A binder for this Bacteroidota protein, an Activator of Hsp90 ATPase homologue 1/2-like C-terminal domain-containing protein, faced a mixed chemical problem. The site combined greasy side chains on β-strands with proline-containing loops, exposed backbone groups and scattered charges. A helical minibinder of 83 residues had to cover that surface without stranding polar groups away from water.

Target sequence: MRRVEVVMETSSSPGQVIAAFTDAEMLRDWWQVERTLIVKEPGGVYTLAWAINDTGFGYISTGIIKEYDPGGALVIDNFLYLNPARPFFGPMSLTVTAKQNASGGSVVYLCQDGYQQGEDWDWYYEAVKQAWPVAMQTLKTYLEQK

Starting binder, the first lead: GLTRKEVDREHFAYALRVVDALFLFGFSLDSSAETRERAKAAFIEEVERLRAFAEENAGIGNKPSTIESVLGIWEQHLAALEN

A model of the two together, with the target as the first chain:
Amino acid sequence: MRRVEVVMETSSSPGQVIAAFTDAEMLRDWWQVERTLIVKEPGGVYTLAWAINDTGFGYISTGIIKEYDPGGALVIDNFLYLNPARPFFGPMSLTVTAKQNASGGSVVYLCQDGYQQGEDWDWYYEAVKQAWPVAMQTLKTYLEQK
Amino acid sequence: GLTRKEVDREHFAYALRVVDALFLFGFSLDSSAETRERAKAAFIEEVERLRAFAEENAGIGNKPSTIESVLGIWEQHLAALEN
């Protein structure tokens, strides 16, 4: 089964890594998320919107938090990606874990899985496979600049 | 009738309205009970509008199983925000 996985090391703490995926101001700063609705607990809403314009939102990710540990874990299930040029993608899962390494920073693991069959899904898989490593490098730069 | 791509585009347009209403409902939780109930009602209405459009165009565009999953997720969002 297809999945997109990224491993990243950072000098930043596991808690700061998880905060970067759950704090509205951090999400705006590193990932240019323009609007968030996140209830940080299992069963909570996790919704991000980008590229807001005169007709609404440009694209959206939304799901339900399955696991939230501010010290090192965020798991989002029933994860959907909504894009105006494509059919809906989902349901998927997104996992972020951060574990303290020997240097006091973190080893971060990200995994998005649940890719289905079909031409649109093939396109989406390839797009996300290229996008997540770039996003994670941007995150690393952001976190390490304090 | 509408083409597959046109129905997919309309599915997104309806979903966009649902998500906008979801944000307003989520932001209303610290507001008066009247404001919260209005925002909740608006969110429910937008979900029902998407459901109706999808039923009218069943079998065109997004797969029925995908539409059912999306609607189910928004029912979970409603439950999460009510508590």

All structures and binding outcomes here were computed by a predictive model, and none was measured experimentally.

## Candidate 1: D20L and I73Y

In the starting binder, Asp20 on helix 1 formed a salt bridge with target Arg35, while Ile73 on helix 3 rested against target Asn78 and Leu80. With D20L and I73Y, predicted affinity decreased sharply. The binder could no longer be placed reliably, perhaps because of the lost charge, the bulky tyrosine or both.

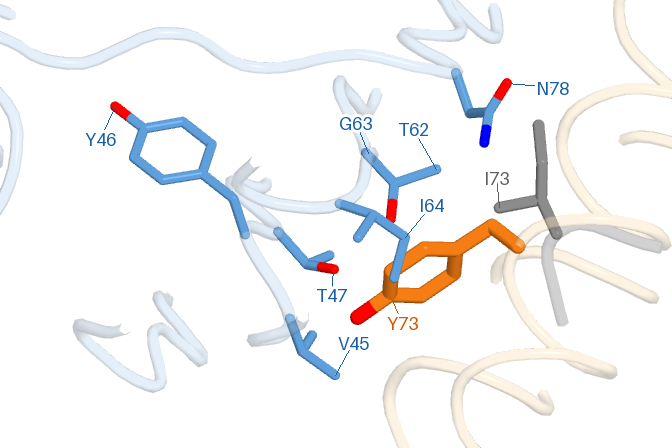
I73Y overlaid on the earlier pose near target Thr62, Ile64 and Asn78, with the old side chain gray, the new one orange and target residues blue. These views use one predicted model apiece and draw its polar contacts as dashes; the discussion ignores those that don't recur across predictions.

## Candidate 2: H77N

H77N shortened a helix 3 residue that touched target Val45 and Ile64. The modelled interaction got weaker. Asparagine reached Val45 alone, suggesting that the larger ring was better at spanning these two strand residues.

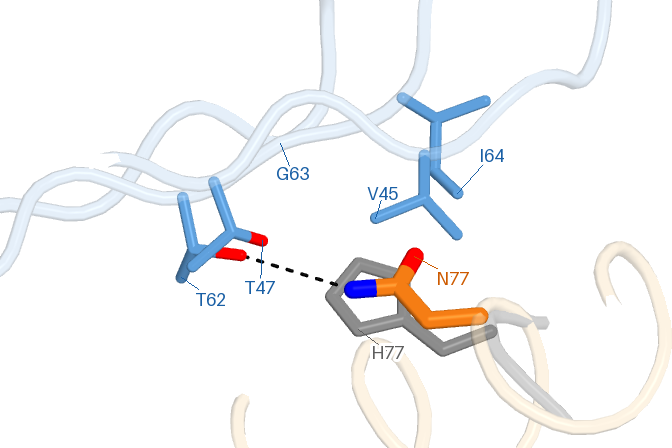
H77N beside target Val45 and Ile64.

## Candidate 3: D20V and F23V

D20V removed the acid paired with target Arg35, and F23V shrank a helix 1 residue that covered target Arg35, Thr36, Leu37, Thr47, Ala49 and Phe57. The pair was predicted to destabilize the complex severely. No dependable pose emerged, plausibly because a charge pair and a broad hydrophobic contact were removed together.

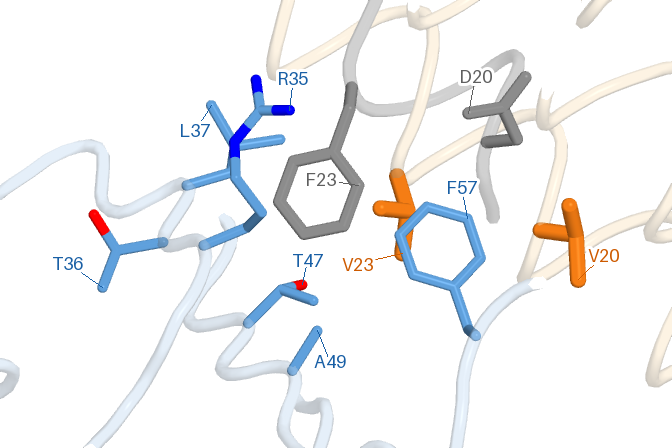
F23V and D20V near target Arg35, Leu37 and Phe57.

## Candidate 4: N62V

N62V altered a binder loop, where Asn62 lay against target Pro87 and Phe88 and hydrogen-bonded to the Phe88 backbone. Predicted binding was greatly reduced, and the binder's placement became uncertain. Valine's side chain cannot make that hydrogen bond, which probably helped fasten the two loops together.

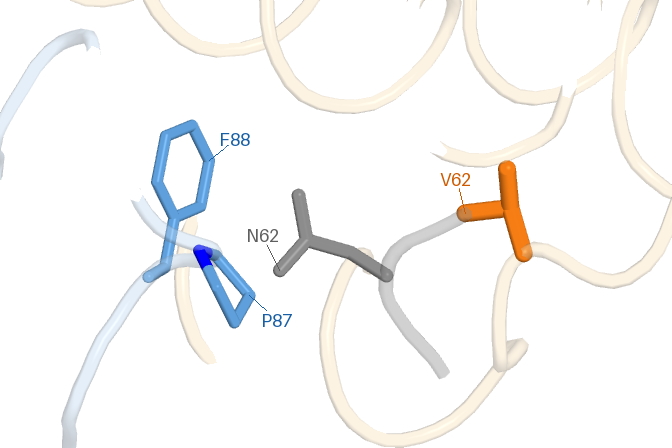
N62V overlaid on the earlier pose beside target Pro87 and Phe88.

## Candidate 5: I67F, V70W and I73S

On helix 3, Ile67 grazed target Phe88, Val70 met target Leu80 and Phe88, and Ile73 met target Asn78 and Leu80. Together, I67F, V70W and I73S made the modelled interaction far weaker. Without a trustworthy pose, crowding by the new rings and lost packing at the serine were only possible explanations.

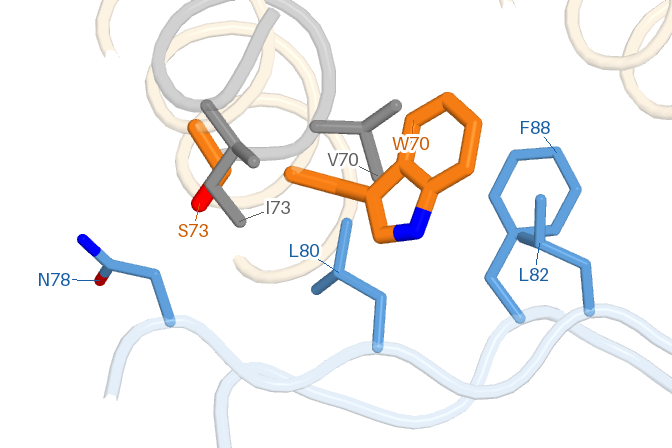
I73S and V70W near target Asn78, Leu80 and Phe88.

## Candidate 6: D8I and V19I

D8I replaced a helix 1 acid lying against target Pro87, and V19I enlarged a residue touching target Phe57 and Ile60. Predicted affinity increased, making this the current lead. Ile8 stretched across target Ala85, Arg86 and Pro87, Ile19 touched target Ile60, and binder Thr66 lost contact with target Phe88. Wider nonpolar coverage of the loop may have helped, though neither mutation was tried alone.

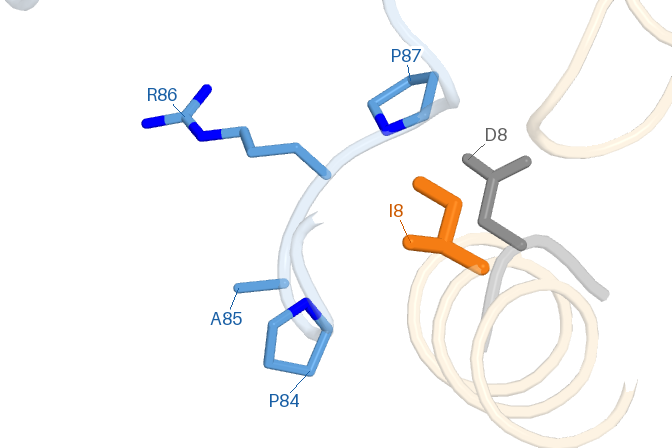
D8I beside target Ala85, Arg86 and Pro87.

## Candidate 7: A15I, D20A and A80I

A15I enlarged a helix 1 alanine against target Phe88, D20A removed the salt bridge to target Arg35, and A80I enlarged a helix 3 alanine that skimmed target Gly43 and Val45. The combination was predicted to weaken binding drastically. No clear arrangement remained to show whether added bulk or lost charge was responsible.

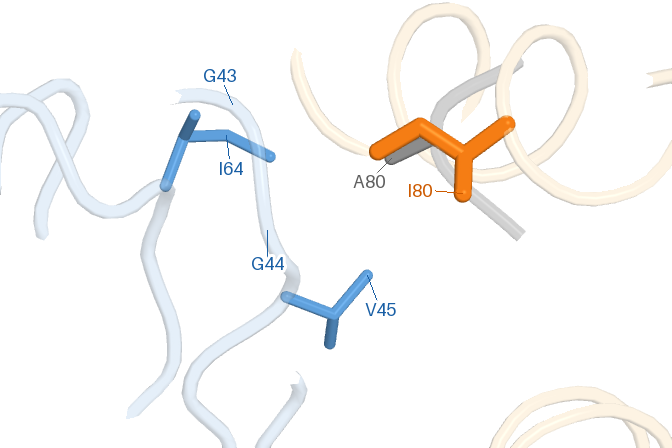
A80I overlaid on the earlier pose near target Gly43 and Val45.

## Candidate 8: I19E and N62T

Binder Ile19 sat on target Ile60, and binder Asn62 held the backbone of target Phe88. After I19E and N62T, predicted affinity decreased steeply and the docking was unreliable. A carboxylate would probably be costly to bury on this greasy patch, and threonine may have been too short to replace asparagine's hydrogen bond.

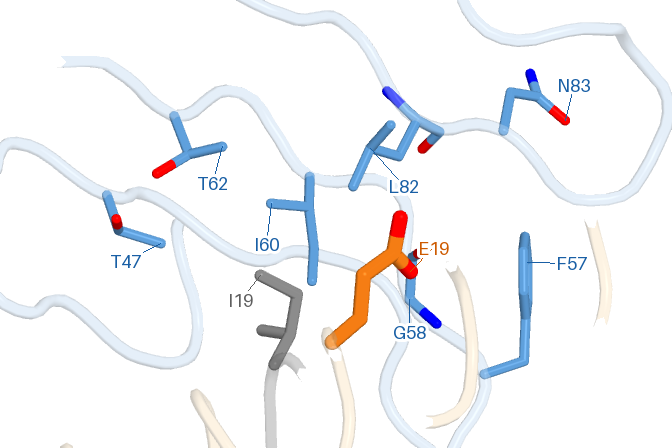
I19E among target Phe57, Ile60 and Leu82.

## Candidate 9: I8Q

I8Q put an amide where isoleucine had covered target Ala85, Arg86 and Pro87. Predicted binding was reduced. Glutamine kept Arg86 and Pro87 but missed Ala85, and a salt bridge between binder Arg4 and target Asp120 disappeared. The target loop seemed to prefer a nonpolar partner here.

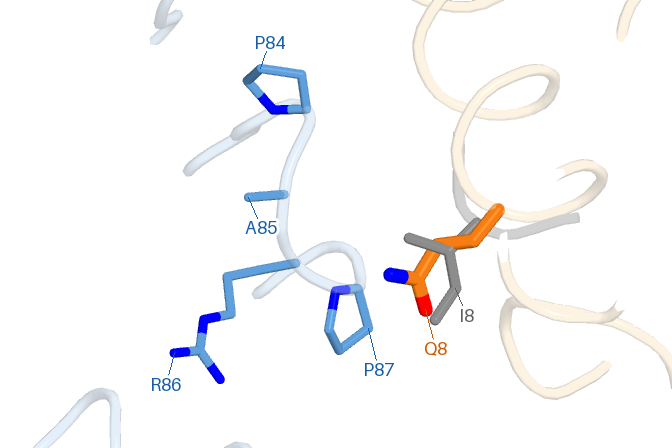
I8Q beside target Ala85, Arg86 and Pro87.

## Candidate 10: F27E

In the current lead, Phe27 on helix 1 only brushed target Arg35 and Thr36. F27E was predicted to stabilize the complex and was carried forward. Glu27 formed a salt bridge with Arg35, so an underused ring had apparently given way to a useful charge. Elsewhere, binder Phe12 gained contact with target Ile60, and binder Ile19 with target Leu82.

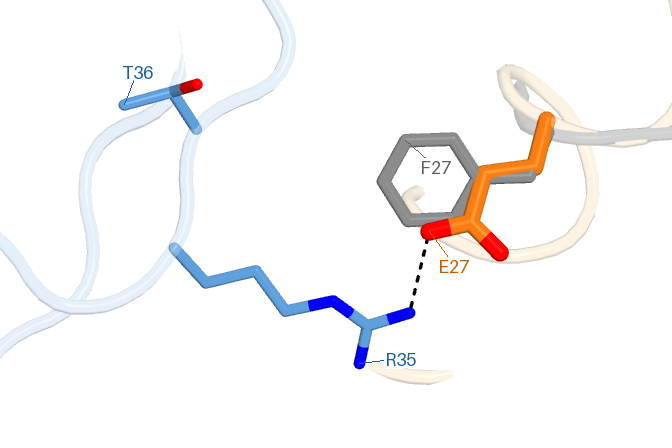
F27E next to target Arg35 and Thr36.

## Candidate 11: L16N, I19V and L50F

L16N changed a helix 1 residue lying on target Gly56 and Phe57. I19V trimmed one that by then touched target Phe57, Ile60, Thr62 and Leu82, while L50F enlarged a helix 2 residue that scarcely reached target Phe88. The modelled interaction got stronger, and all three entered the current lead.

Asn16 kept its neighbors and added a hydrogen bond to the Phe57 backbone. Val19 retained Phe57 and Ile60, and binder Phe50 and Phe12 both settled against Phe88. The hydrogen bond and the aromatic packing were both plausible contributors, but their effects could not be separated.

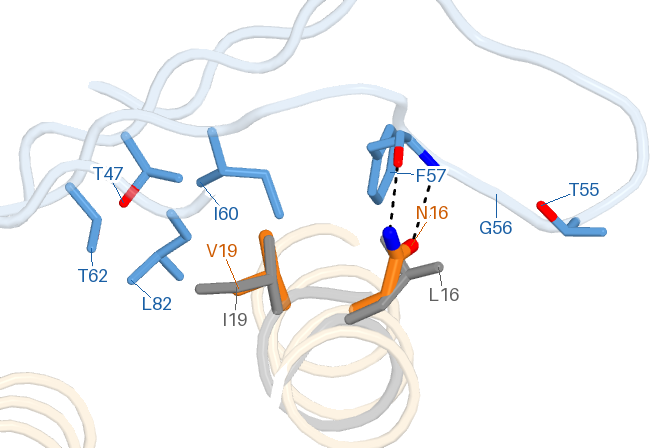
I19V and L16N near target Gly56, Phe57 and Ile60.

## Candidate 12: F23R, S69I and H77V

F23R replaced the ring covering the patch around target Leu37. On helix 3, S69I changed a neighbor of target Pro91, and H77V removed a histidine that touched target Val45 and Ile64 and, in this lead, hydrogen-bonded to the target Gly63 backbone. Predicted binding was much reduced.

Ile69 gained target Asn78 and Leu80, but Val77 held only Val45 and Arg23 only target Arg35, whose salt bridge with binder Asp20 broke. Repulsion between the arginines likely compounded the lost packing.

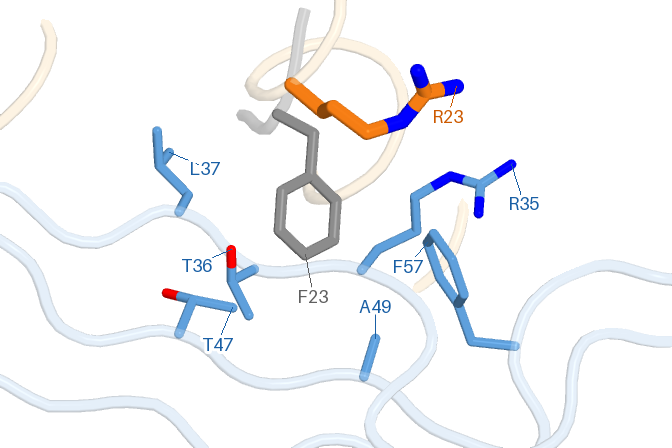
F23R facing target Arg35, Leu37 and Phe57.

## Candidate 13: Q76L

Gln76 on helix 3 leaned on target Ile64 and hydrogen-bonded to target Asn78. Q76L left predicted binding essentially unchanged and was not kept. Leucine touched both residues, while binder His77 moved its hydrogen bond from target Gly63 to Thr62. The packing may have offset the missing amide.

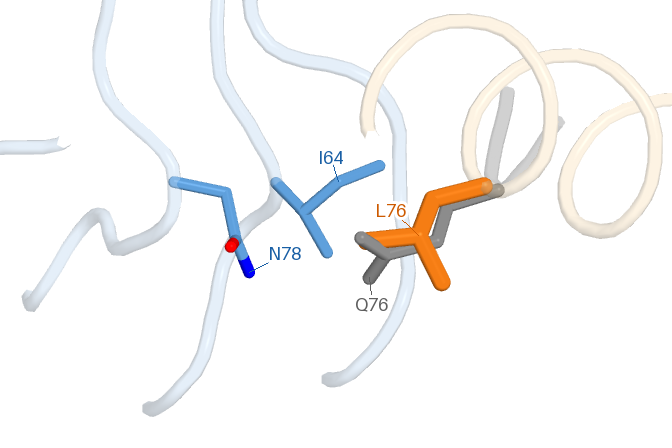
Q76L beside target Ile64 and Asn78.

## Candidate 14: F23I

F23I put a branched aliphatic chain in place of the ring spanning the target's Leu37 patch. Predicted affinity held about level, and the current lead kept phenylalanine. Isoleucine still reached target Arg35, Leu37, Thr47 and Phe57, apparently enough hydrophobic coverage. Binder Asp20 lost its salt bridge, a loss that binder Glu27 may have cushioned.

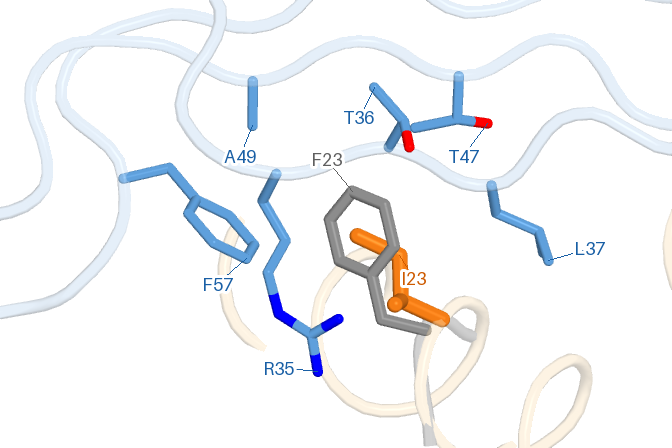
F23I among target Arg35, Leu37, Thr47 and Phe57.

## Candidate 15: H11L and A58P

H11L changed a helix 1 residue touching target Phe88, and A58P a binder loop residue with no lasting target contact. The modelled interaction was about as strong as before, and neither was retained. Leu11 hardly reached Phe88 and Pro58 stayed off the interface, hinting that the histidine contact contributed little.

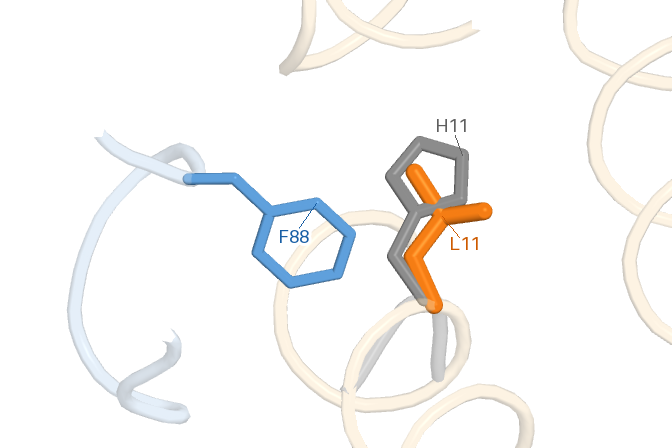
H11L next to target Phe88.

## Candidate 16: I8L, I73Y and L81G

Binder Ile8 lay on target Arg86 and Pro87, Ile73 on target Asn78 and Leu80, and Leu81, near the end of helix 3, on target Val45. I8L, I73Y and L81G were predicted to destabilize the complex greatly.

Leu8 kept the same partners, Tyr73 traded Asn78 for target Gly63 and Ile64, and Gly81 lost touch with the target. Binder His77 also lost its backbone hydrogen bond. Tyrosine may have intruded on the histidine's space while glycine loosened the helix end.

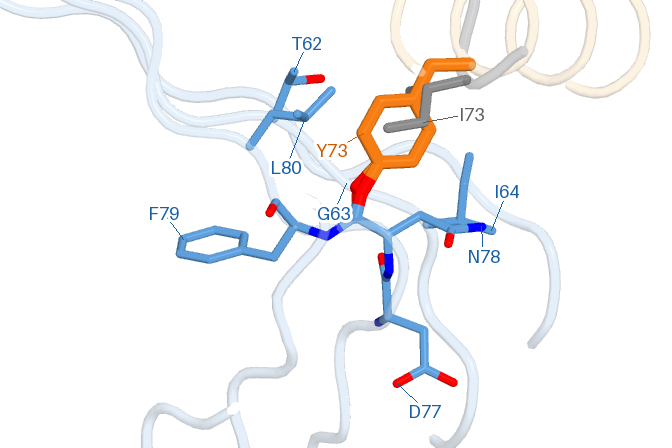
I73Y near target Gly63, Ile64, Asn78 and Leu80.

## Candidate 17: F23Y, V70Y and Q76Y

F23Y added a hydroxyl over the target's Leu37 patch, V70Y enlarged the contact with target Leu80 and Phe88, and Q76Y replaced the partner of target Ile64 and Asn78. Predicted affinity decreased by a wide margin.

Tyr23 retained only target Arg35 and Thr36, Tyr70 added target Leu82, and Tyr76 moved to target Gly43. The tyrosines were possibly too bulky or polar to sit flush on the strands, although none could be blamed individually.

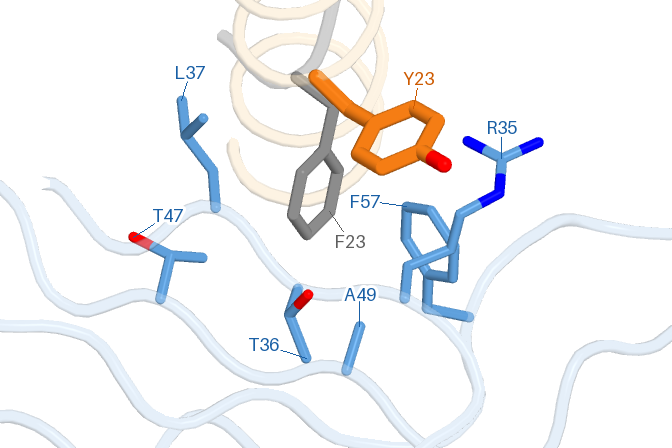
F23Y near target Arg35, Thr36 and Leu37.

## Candidate 18: F12L, D20M and Q76W

F12L shrank a helix 1 ring nestled among target Gly58, Tyr59, Ile60, Leu82, Asn83, Pro84 and Phe88. D20M replaced the acid touching target Arg35 and Phe57, and Q76W the amide beside target Ile64 and Asn78. The set was predicted to weaken binding.

Leu12 picked up target Ala85 but lost Gly58 through Ile60 and Asn83. Met20 kept only Phe57, and Trp76 only Ile64. Thinner packing and missing polar bonds could each have contributed.

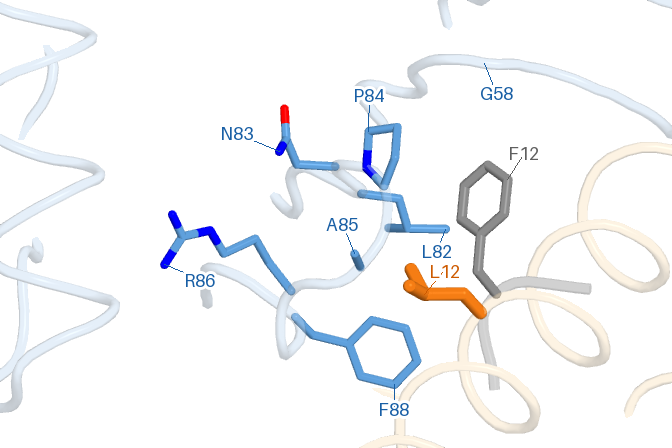
F12L among target Gly58, Leu82, Pro84 and Phe88.

## What the predictions favored

Candidate 11 was the best overall, with predicted binding much improved over the start. It carried D8I, L16N, F27E and L50F, with position 19 back at valine.

Final sequence: GLTRKEVIREHFAYANRVVDALFLFGESLDSSAETRERAKAAFIEEVERFRAFAEENAGIGNKPSTIESVLGIWEQHLAALEN

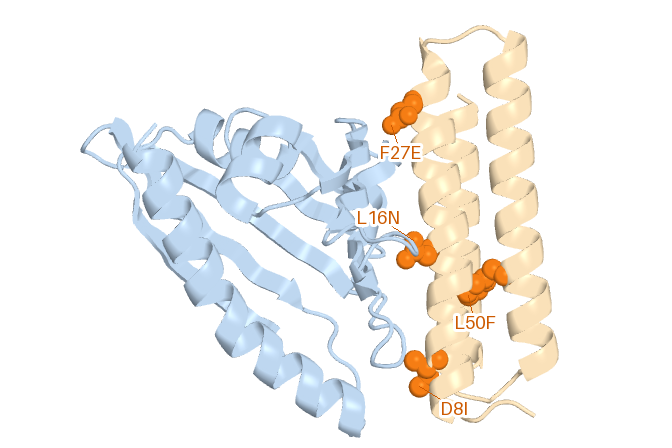
The whole final complex, with the target pale blue, the binder pale orange and side chains that differ from the start as orange spheres.

The predictions favored a hydrophobic face on binder helix 1: isoleucine at 8, phenylalanine at 12, valine or isoleucine at 19, and phenylalanine or isoleucine at 23. In the best design, binder Phe50 and Val70 helped surround target Phe88, while binder Ile73, His77 and Leu81 covered the strands. Positions 11 and 76 tolerated leucine.

Polar residues were favored where they had a specific partner: binder Asn62 and Asn16 at the target backbone, and Glu27 and Asp20 beside target Arg35. Single mutations supported Ile8, Glu27, Asn62 and His77 most directly. With the caveat that the evidence came from combined mutations, the predictions argued against a charge at binder position 19, arginine or tyrosine at 23, large aromatics at 70 or 73, and glycine at 81.